# An antibody against a bacterial ABC transporter substrate-binding protein

How does an antibody cover a surface where charged, amide and oily side chains lie side by side? Each polar group it buries gives up water and needs a new partner, while nonpolar patches call for a close fit. Such a site spans helices, strands and loops of our target, a bacterial ABC transporter substrate-binding protein, possibly shown as just one domain. All structures and outcomes here are computed, not measured.

Target: GNLKGVKVAFLYIDYPFGQEPLGILKTLAQKEGFDLQLFPYPLPGNDQTSAWTQIRRLNPDWIVSWSFSNMHVIALREMRRNGIPVEKYIA

Starting antibody Fv: VH: EVQLQQSGAELVKAGASVKLSCPASGLPSPNYHIHWVKQRPEQGLEWIGRIQMKIGLEKFDPKFQGKATITADTSSNTAYLQLSSLTSEDTAVYYCARKIGDGMDYWGQGTTLTVSS VL: DIQMTQSSSSFSVSLGDRVTITCKATEDVKDDLAWYQQKPGSAPRLLISGADELETGVPSRFSGSGSGKDYTLSITSLQTEDVATYYCQQYHSGPGTFGGGTKLEIK

Co-folded model of the target and the binder:
């Protein structure tokens, strides 16, 4: 659809695996005109609190996440704790 | 502690170009944007543009397209603002500011640019 | 682009006053709104984000409110150090835009 002006938060583990989509996301942001903001969290991925606090304050339209599978469970807990609708989350 | 240590005042002739720097320190990763804001004497704040420091993704206010160029050097955590074809309308204080998530929480001290005829 | 209007460019105020500064957007900004304070010769200082969330170190006499297109910064019991120019900024769409500013001046 039309992504121009849409706020997109990219949540990722700050490790080479988690950083793999950055090139594609940059290209898509340039092409489609969405506002891309980056929210890394450190290894081992169980402490995502600071990232989620800032995501809540940003109030993005979409949250795109790239991490190891168990970290998505933590992300969903943080999303619930911060009152963010699960339908905004794209793994 | 986060610090944005902007380059010193510039006096530049009309028609020339200038490159202002915004080295950042105290930040653990380049996951932030650096924004550039113009303020002419006794006037309000004008957003020029921004750059995402890790991936180099930039965006400008349309009225500064062709006037301003924003770049980043990730090895030195420095953002740059280049202004071309300077006129008296470019005489202003230029601020850089950091943004993660919501508002711009850290600001540089500003660089005063004076354009002489 | 969303335009931000601060209807008053200046207010004459007295110490101890309750001061209310308004900011109007051309579109709903969904509480994605910040307030900044700027004193002469200094960079702006972030006071409030998310329309009503005080930044660390900002005195509790400052508060933000509003929703949709209409937002307010309030200062209760104005102090001498609060004499400054105040700007709103939306960050809902695009990189964000500033209001024109409201300067507080002592009577």
């Amino acid at each position: 659809g039309n992504l121009k002006g849409v706020k997109v938060a990219f949540l990722y583990i700050d490790y080479p695996f988690g950083q793999e989509p950055l090139g594609i996301l940059k290209t898509l942001a340039q092409k489609e005109g969405f506002d891309l903001q980056l929210f890394p969290y450190p290894l081992p991925g169980n402490d995502q609190t600071s990232a989620w606090t800032q995501i809540r304050r940003l109030n993005p339209d979409w949250i795109v996440s790239w991490s190891f599978s168990n970290m998505h469970v933590i992300a969903l807990r943080e999303m619930r704790r911060n009152g963010i609708p699960v339908e905004k989350y794209i793994a | 502690e986060v610090q944005l240590q902007q380059s010193g005042a510039e006096l530049v002739k009309a028609g020339a170009s200038v490159k202002l720097s915004c080295p950042a320190s105290g930040l653990p990763s380049p996951n932030y944007h650096i924004h550039w804001v113009k303020q002419r004497p006794e006037q309000g704040l004008e957003w020029i543009g921004r750059i995402q420091m890790k991936i180099g993704l930039e965006k400008f206010d349309p009225k500064f397209q062709g006037k301003a160029t924003i770049t980043a050097d990730t090895s030195s955590n420095t953002a740059y603002l280049q202004l071309s074809s300077l006129t008296s309308e470019d005489t202003a204080v230029y601020y850089c500011a950091r943004k993660i998530g919501d508002g711009m929480d850290y600001w540089g001290q500003g660089t005063t640019l004076t354009v002489s005829s | 682009d969303i335009q931000m209007t601060q209807s008053s460019s200046s207010f004459s105020v007295s110490l101890g006053d309750r001061v209310t500064i308004t900011c109007k957007a051309t579109e709903d900004v969904k509480d994605d709104l910040a307030w900044y304070q700027q004193k002469p010769g200094s960079a702006p200082r972030l006071l409030i984000s998310g329309a009503d969330e005080l930044e660390t170190g900002v005195p509790s006499r400052f508060s933000g409110s509003g929703s949709g297109k209409d937002y307010t910064l309030s200062i209760t019991s104005l102090q001498t150090e609060d004499v400054a120019t105040y700007y709103c900024q939306q960050y809902h769409s695009g990189p964000g835009t500033f209001g024109g500013g409201t300067k507080l001046e002592i009577k």

Numbering runs sequentially along each chain, with antibody residues marked heavy or light. Each variant is compared with the parent sequence, meaning the best design so far.

## The helix face and the acidic strand

If heavy L57P is made, does binding suffer? Yes, predicted binding suffers greatly. In CDR-H2, the leucine rests against target K26, A29 and Q30 on a helix and L36 on a strand. With proline, the model cannot place the antibody reliably. Proline is shorter and constrains the backbone, so it probably cannot reproduce the leucine's fit.

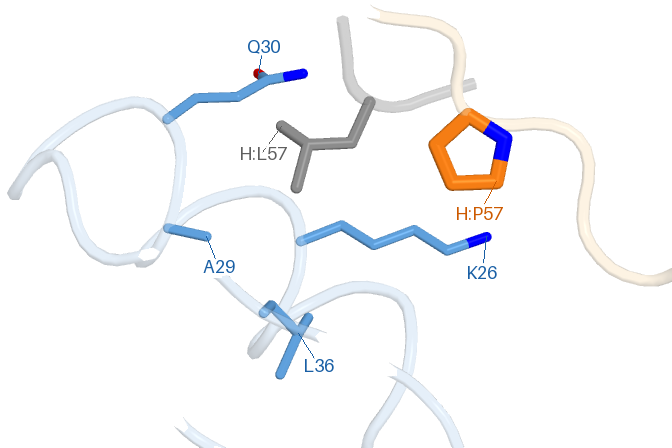
Heavy L57P beside target K26, A29, Q30 and L36, with the old side chain gray, the new one orange and target residues blue. Dashes in these pictures mark polar contacts in a single prediction; the text counts only contacts that most of the models share.

What would you expect light G94Y to do to binding, if anything? It is predicted to weaken it. This CDR-L3 glycine only grazes target G5 and D35, whereas tyrosine packs against D35 and hydrogen-bonds to it. The new contacts do not explain the loss; perhaps the loop needs glycine's smallness or flexibility.

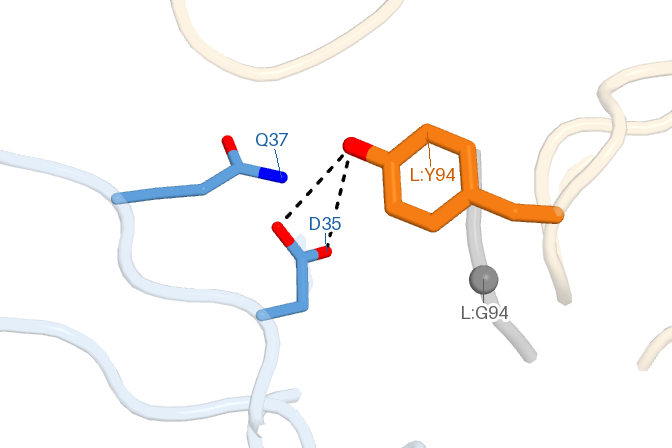
Light G94Y with target D35 and Q37.

## Around target R57 and Q37

Which binds more tightly, the heavy D102S variant or the parent sequence? The variant does, by prediction, and it becomes the new parent sequence. Serine gives up the aspartate's salt bridge to target R57 but still lies against that arginine. Next door in CDR-H3, the backbone of heavy G101 gains hydrogen bonds to target Q54 and the backbone of L58. Light E53 and E55 already pair with R57 in the starting design, so another acid may matter less than letting the loop settle against the helix.

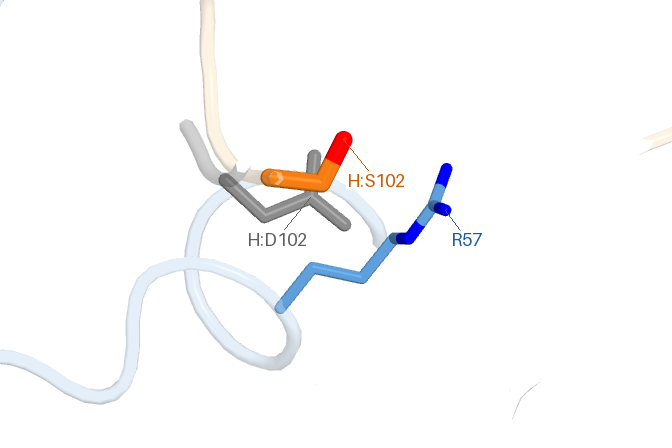
Heavy D102S with target R57.

True or false: heavy H33F costs the antibody some binding? True, and the predicted loss is large. Both rings pack against target Q37 from CDR-H1, but phenylalanine lacks histidine's hydrogen-bonding nitrogens. Contacts shift widely: heavy N31 and K54 gain partners, while K54 leaves target L38, and hydrogen bonds from heavy G101 to target Q54 and light D32 to target N59 disappear. A larger, nonpolar ring seems ill suited to this amide.

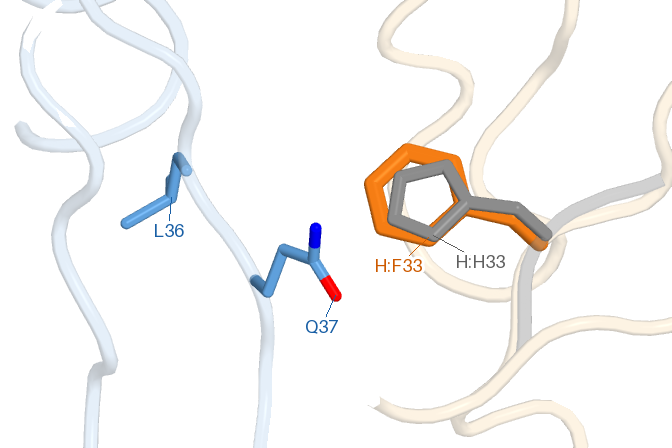
Heavy H33F with target L36 and Q37.

## CDR-H2 and CDR-L3

Does the antibody bind better or worse after heavy K54L? Far worse, according to the prediction. The lysine packs against target L22 and L38, while leucine merely brushes these and Y12. Leucine looks like a natural partner for other leucines, but lysine has a long hydrocarbon stem of its own, and that reach is probably what counts.

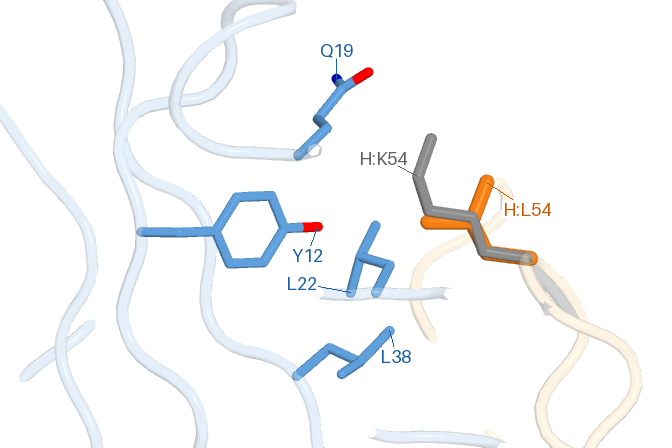
Heavy K54L with target Y12, Q19, L22 and L38.

Would heavy L57W hurt binding? Yes, severely, in the model. The leucine's packing on target K26, A29, Q30 and L36 gives way to a complex with no dependable arrangement. Tryptophan is hydrophobic too, so its bulk and flat shape are the likely trouble.

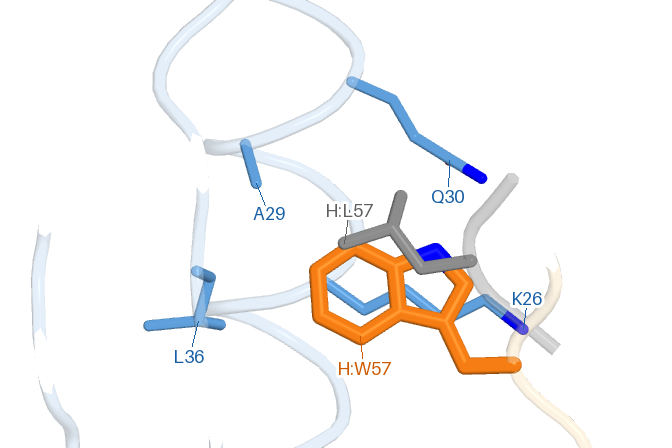
Heavy L57W with target K26, A29, Q30 and L36.

What do you expect from light G94K? Predicted binding weakens. Lysine forms a salt bridge with target D35, which glycine hardly reaches. However, heavy G101 loses its hydrogen bond to target Q54, and light K30 and D32 lose theirs to target N59. As with tyrosine, a local gain apparently fails to pay for replacing the glycine.

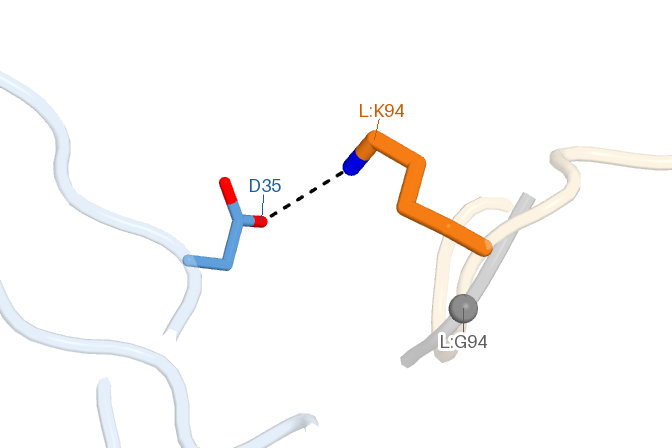
Light G94K with target D35.

## The helices facing the heavy chain

Compare heavy G101E with the parent sequence: which holds the target more tightly? The parent sequence is predicted to. Glutamate packs on target Q54 and R57 and forms a salt bridge with R57, but the glycine's backbone hydrogen bonds to Q54 and L58 vanish. Heavy I100 and S102 also come away from the helix, and light K30 loses its bond to target N59. A long, charged side chain may disturb the loop's close approach.

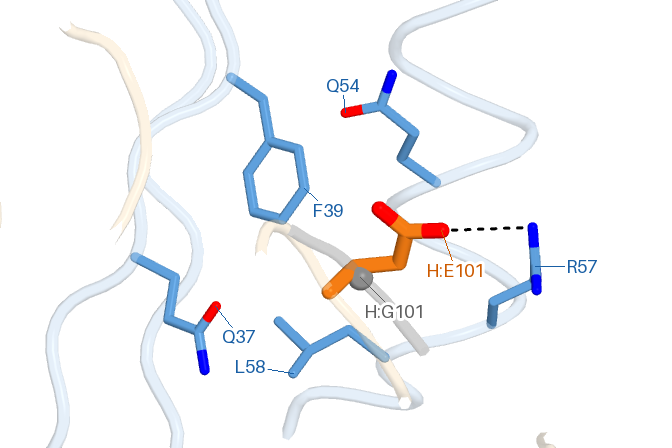
Heavy G101E with target Q37, F39, Q54, R57 and L58.

Is it true that heavy L57Q sacrifices binding? It is, and the computed drop is steep. Glutamine is close to leucine in size, yet no trustworthy complex emerges to replace the packing around target K26 and L36. Taken with proline and tryptophan, this suggests that the spot needs both leucine's shape and its nonpolar character.

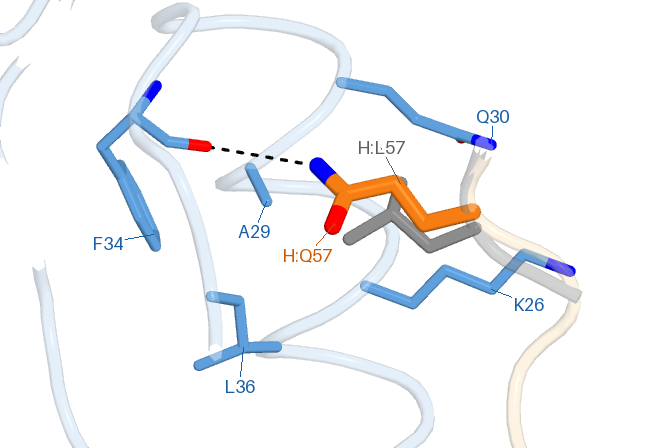
Heavy L57Q with target K26, A29, Q30, F34 and L36.

Is binding better or worse with heavy K99Y? Worse, the prediction says. This CDR-H3 lysine only skims target Q37 and L58, and tyrosine packs more fully on Q37. Meanwhile, backbone hydrogen bonds from heavy G101 to target Q54 and from light Y91 to target K7 are lost. The large ring may nudge the surrounding loops out of place.

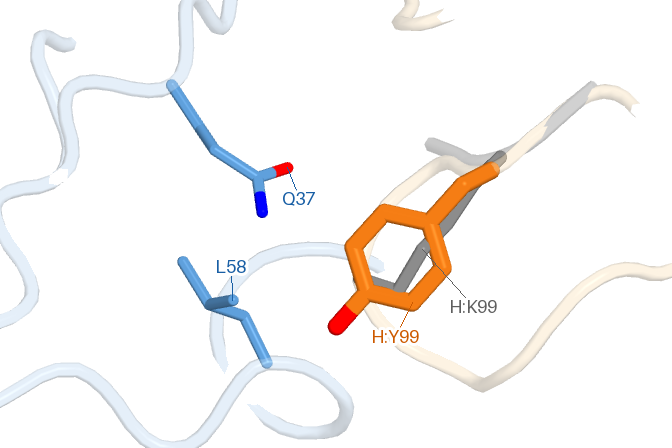
Heavy K99Y with target Q37 and L58.

## CDR-L1 and the heavy-chain loops

If heavy G101A and light D32Y are made together, does binding suffer? No, predicted binding improves, and both mutations join heavy D102S in the parent sequence. Alanine trades the glycine's backbone hydrogen bonds for packing on target Q54, R57 and L58. In CDR-L1, tyrosine replaces a salt bridge to target K7 with packing on that lysine, and its hydrogen bond to target N59 goes to the backbone.

Elsewhere, heavy N31 gains packing on target L38, while heavy H33, I55 and S102 lose some of theirs. A methyl group may fit where glutamate does not, and an aromatic ring can cover a lysine's stem. Neither mutation is tested alone, so the credit cannot be divided.

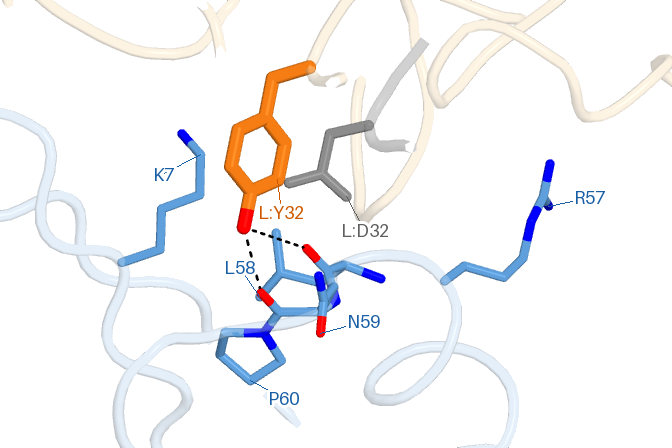
Light D32Y with target K7, R57, L58, N59 and P60.

What should heavy P30N together with heavy K54L do to binding? The pair is predicted to weaken it greatly. Position 30, in CDR-H1, makes no lasting target contact as either residue. The lysine now packs on target Q19, L22 and L38, whereas leucine scarcely meets Y12 and L38. Neighboring contacts reshuffle, with heavy Q52 leaving target L38 and heavy I55 moving from L22 to L38. The earlier result for K54L alone makes it the likelier cause, though P30N's share is unknown.

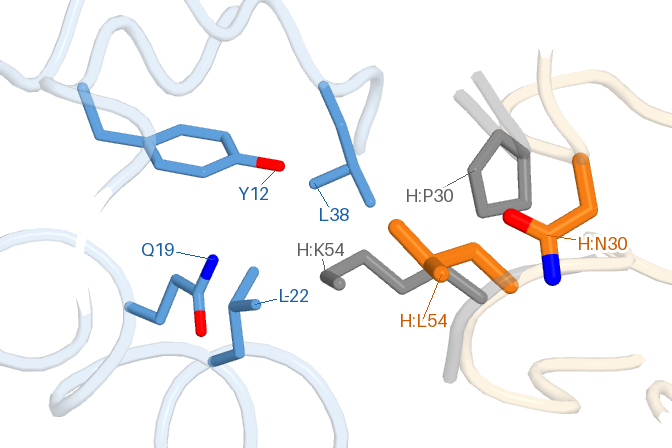
Heavy K54L and P30N with target Y12, Q19, L22 and L38.

Which binds more tightly now, a heavy H33F variant or the updated parent sequence? The parent sequence, by a wide predicted margin. Here the histidine hydrogen-bonds to target Q37, which phenylalanine's side chain cannot do, and the variant has no reliably modelled position on the target. That again points to a need for a polar ring.

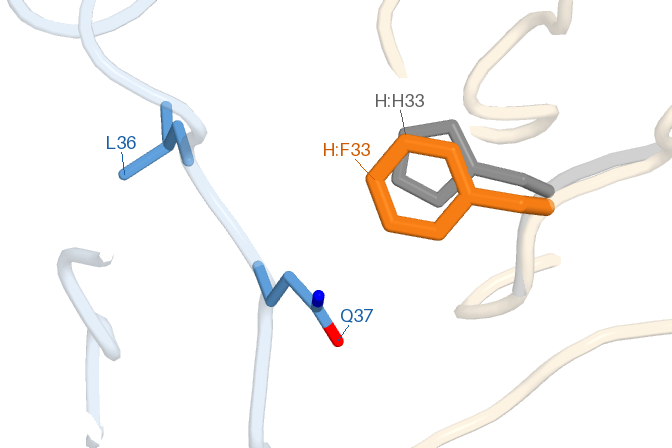
Heavy H33F with target L36 and Q37.

## The light chain near target G5 and K7

True or false: combining heavy H33F with light H92K costs binding? True, the predicted cost is heavy. In the parent sequence, heavy H33 bonds to target Q37, while light H92, in CDR-L3, packs on target G5 and hydrogen-bonds to K7 through its backbone. With both replaced, the model settles on no convincing complex. H33F does that by itself, so this variant reveals little about H92K.

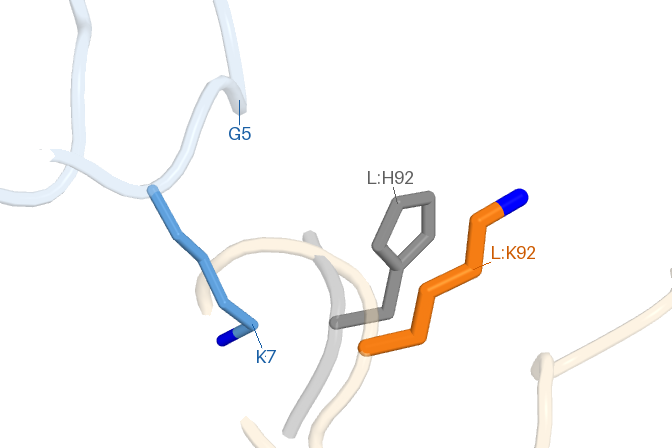
Light H92K with target G5 and K7.

Does the antibody fare better or worse with light H92K alone? Predicted binding is worse. The packing on target G5 and the backbone bond to K7 dwindle to glancing contact with G5, K7 and D35. A flexible positive side chain may sit poorly beside the target's own lysine, where histidine offers a compact, mostly neutral ring.

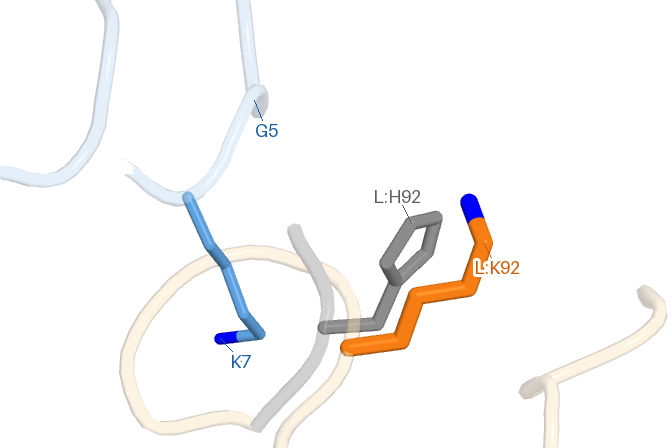
Light H92K with target G5 and K7.

Would binding suffer from light G94L? Yes, it is expected to. Neither glycine nor leucine keeps a consistent target contact here, but heavy K59 loses its salt bridge to target D35. Aromatic, charged and aliphatic replacements all set the design back, which suggests that glycine matters for the loop's shape or the space it leaves.

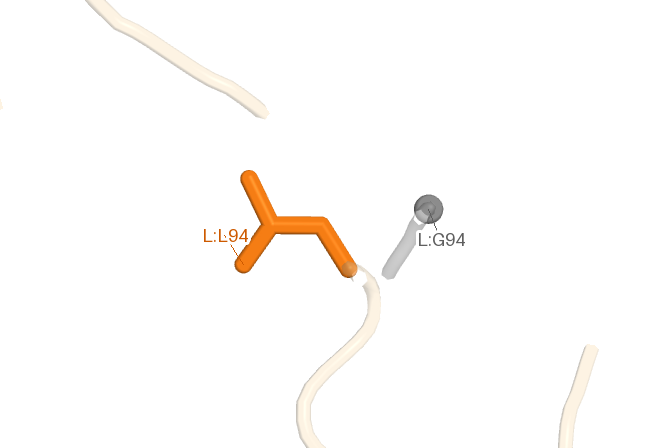
Light G94L, with no target residue near enough to be drawn.

## CDR-H3 beside target Q37 and Q54

What, if anything, would you expect heavy K99H to change? Predicted binding stays about the same, and the parent sequence keeps its lysine. Both side chains only graze target Q37, although heavy S102 picks up a hydrogen bond to target R57. The position seems to tolerate a smaller ring than tyrosine's and to have no strict need for a full positive charge.

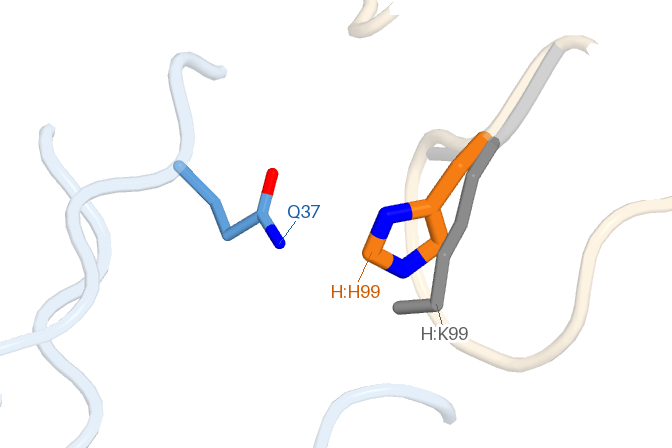
Heavy K99H with target Q37.

Between heavy I100L and the parent sequence, which binds more tightly? The prediction favors the parent sequence. Isoleucine lightly contacts target Q37, F39 and Q54, while leucine packs on Q54. Heavy I55 also gains packing on target L38, and heavy S102 a hydrogen bond to target R57. These gains leave the loss unexplained, though isoleucine's branching near the backbone may help shape the loop.

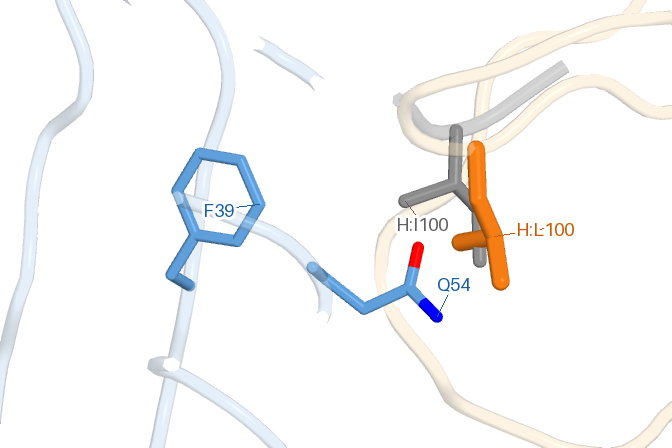
Heavy I100L with target F39 and Q54.

The best design overall carries heavy G101A, heavy D102S and light D32Y. It is predicted to bind far better than the starting antibody, with moderate confidence in the modelled interface.

Final design: VH: EVQLQQSGAELVKAGASVKLSCPASGLPSPNYHIHWVKQRPEQGLEWIGRIQMKIGLEKFDPKFQGKATITADTSSNTAYLQLSSLTSEDTAVYYCARKIASGMDYWGQGTTLTVSS VL: DIQMTQSSSSFSVSLGDRVTITCKATEDVKDYLAWYQQKPGSAPRLLISGADELETGVPSRFSGSGSGKDYTLSITSLQTEDVATYYCQQYHSGPGTFGGGTKLEIK

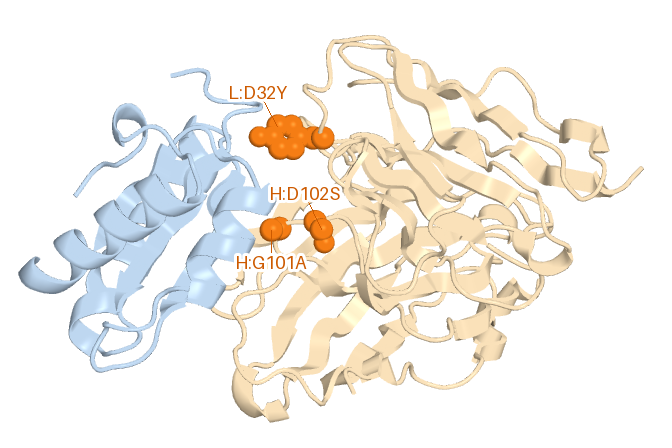
The whole final complex, with the target pale blue, the antibody pale orange and side chains that differ from the start as orange spheres.

## What this target wants

The predictions are most sensitive to mutations in the first two heavy-chain loops. They favor leucine at heavy 57 against target K26 and Q30, lysine's long stem at heavy 54 across target Q19, L22 and L38, and a hydrogen-bonding histidine at heavy 33 facing target Q37.

Against the helix bearing target Q54, R57 and L58, they favor small, uncharged residues at heavy 101 and 102, with isoleucine kept at heavy 100. Near target G5, K7 and N59, they favor histidine at light 92 and tyrosine at light 32, the latter supported only together with heavy A101. The final model's salt bridges come from positions never mutated here: heavy R50 and K59 meet target D35, light E53 meets target R56 and R57, and light E55 meets R57.

The predictions argue against acids at heavy 101 or 102, tyrosine at heavy 99 and larger residues in place of light G94. On this surface, an added salt bridge or hydrogen bond is a poor guide by itself, and what happens to the surrounding fit appears to matter more.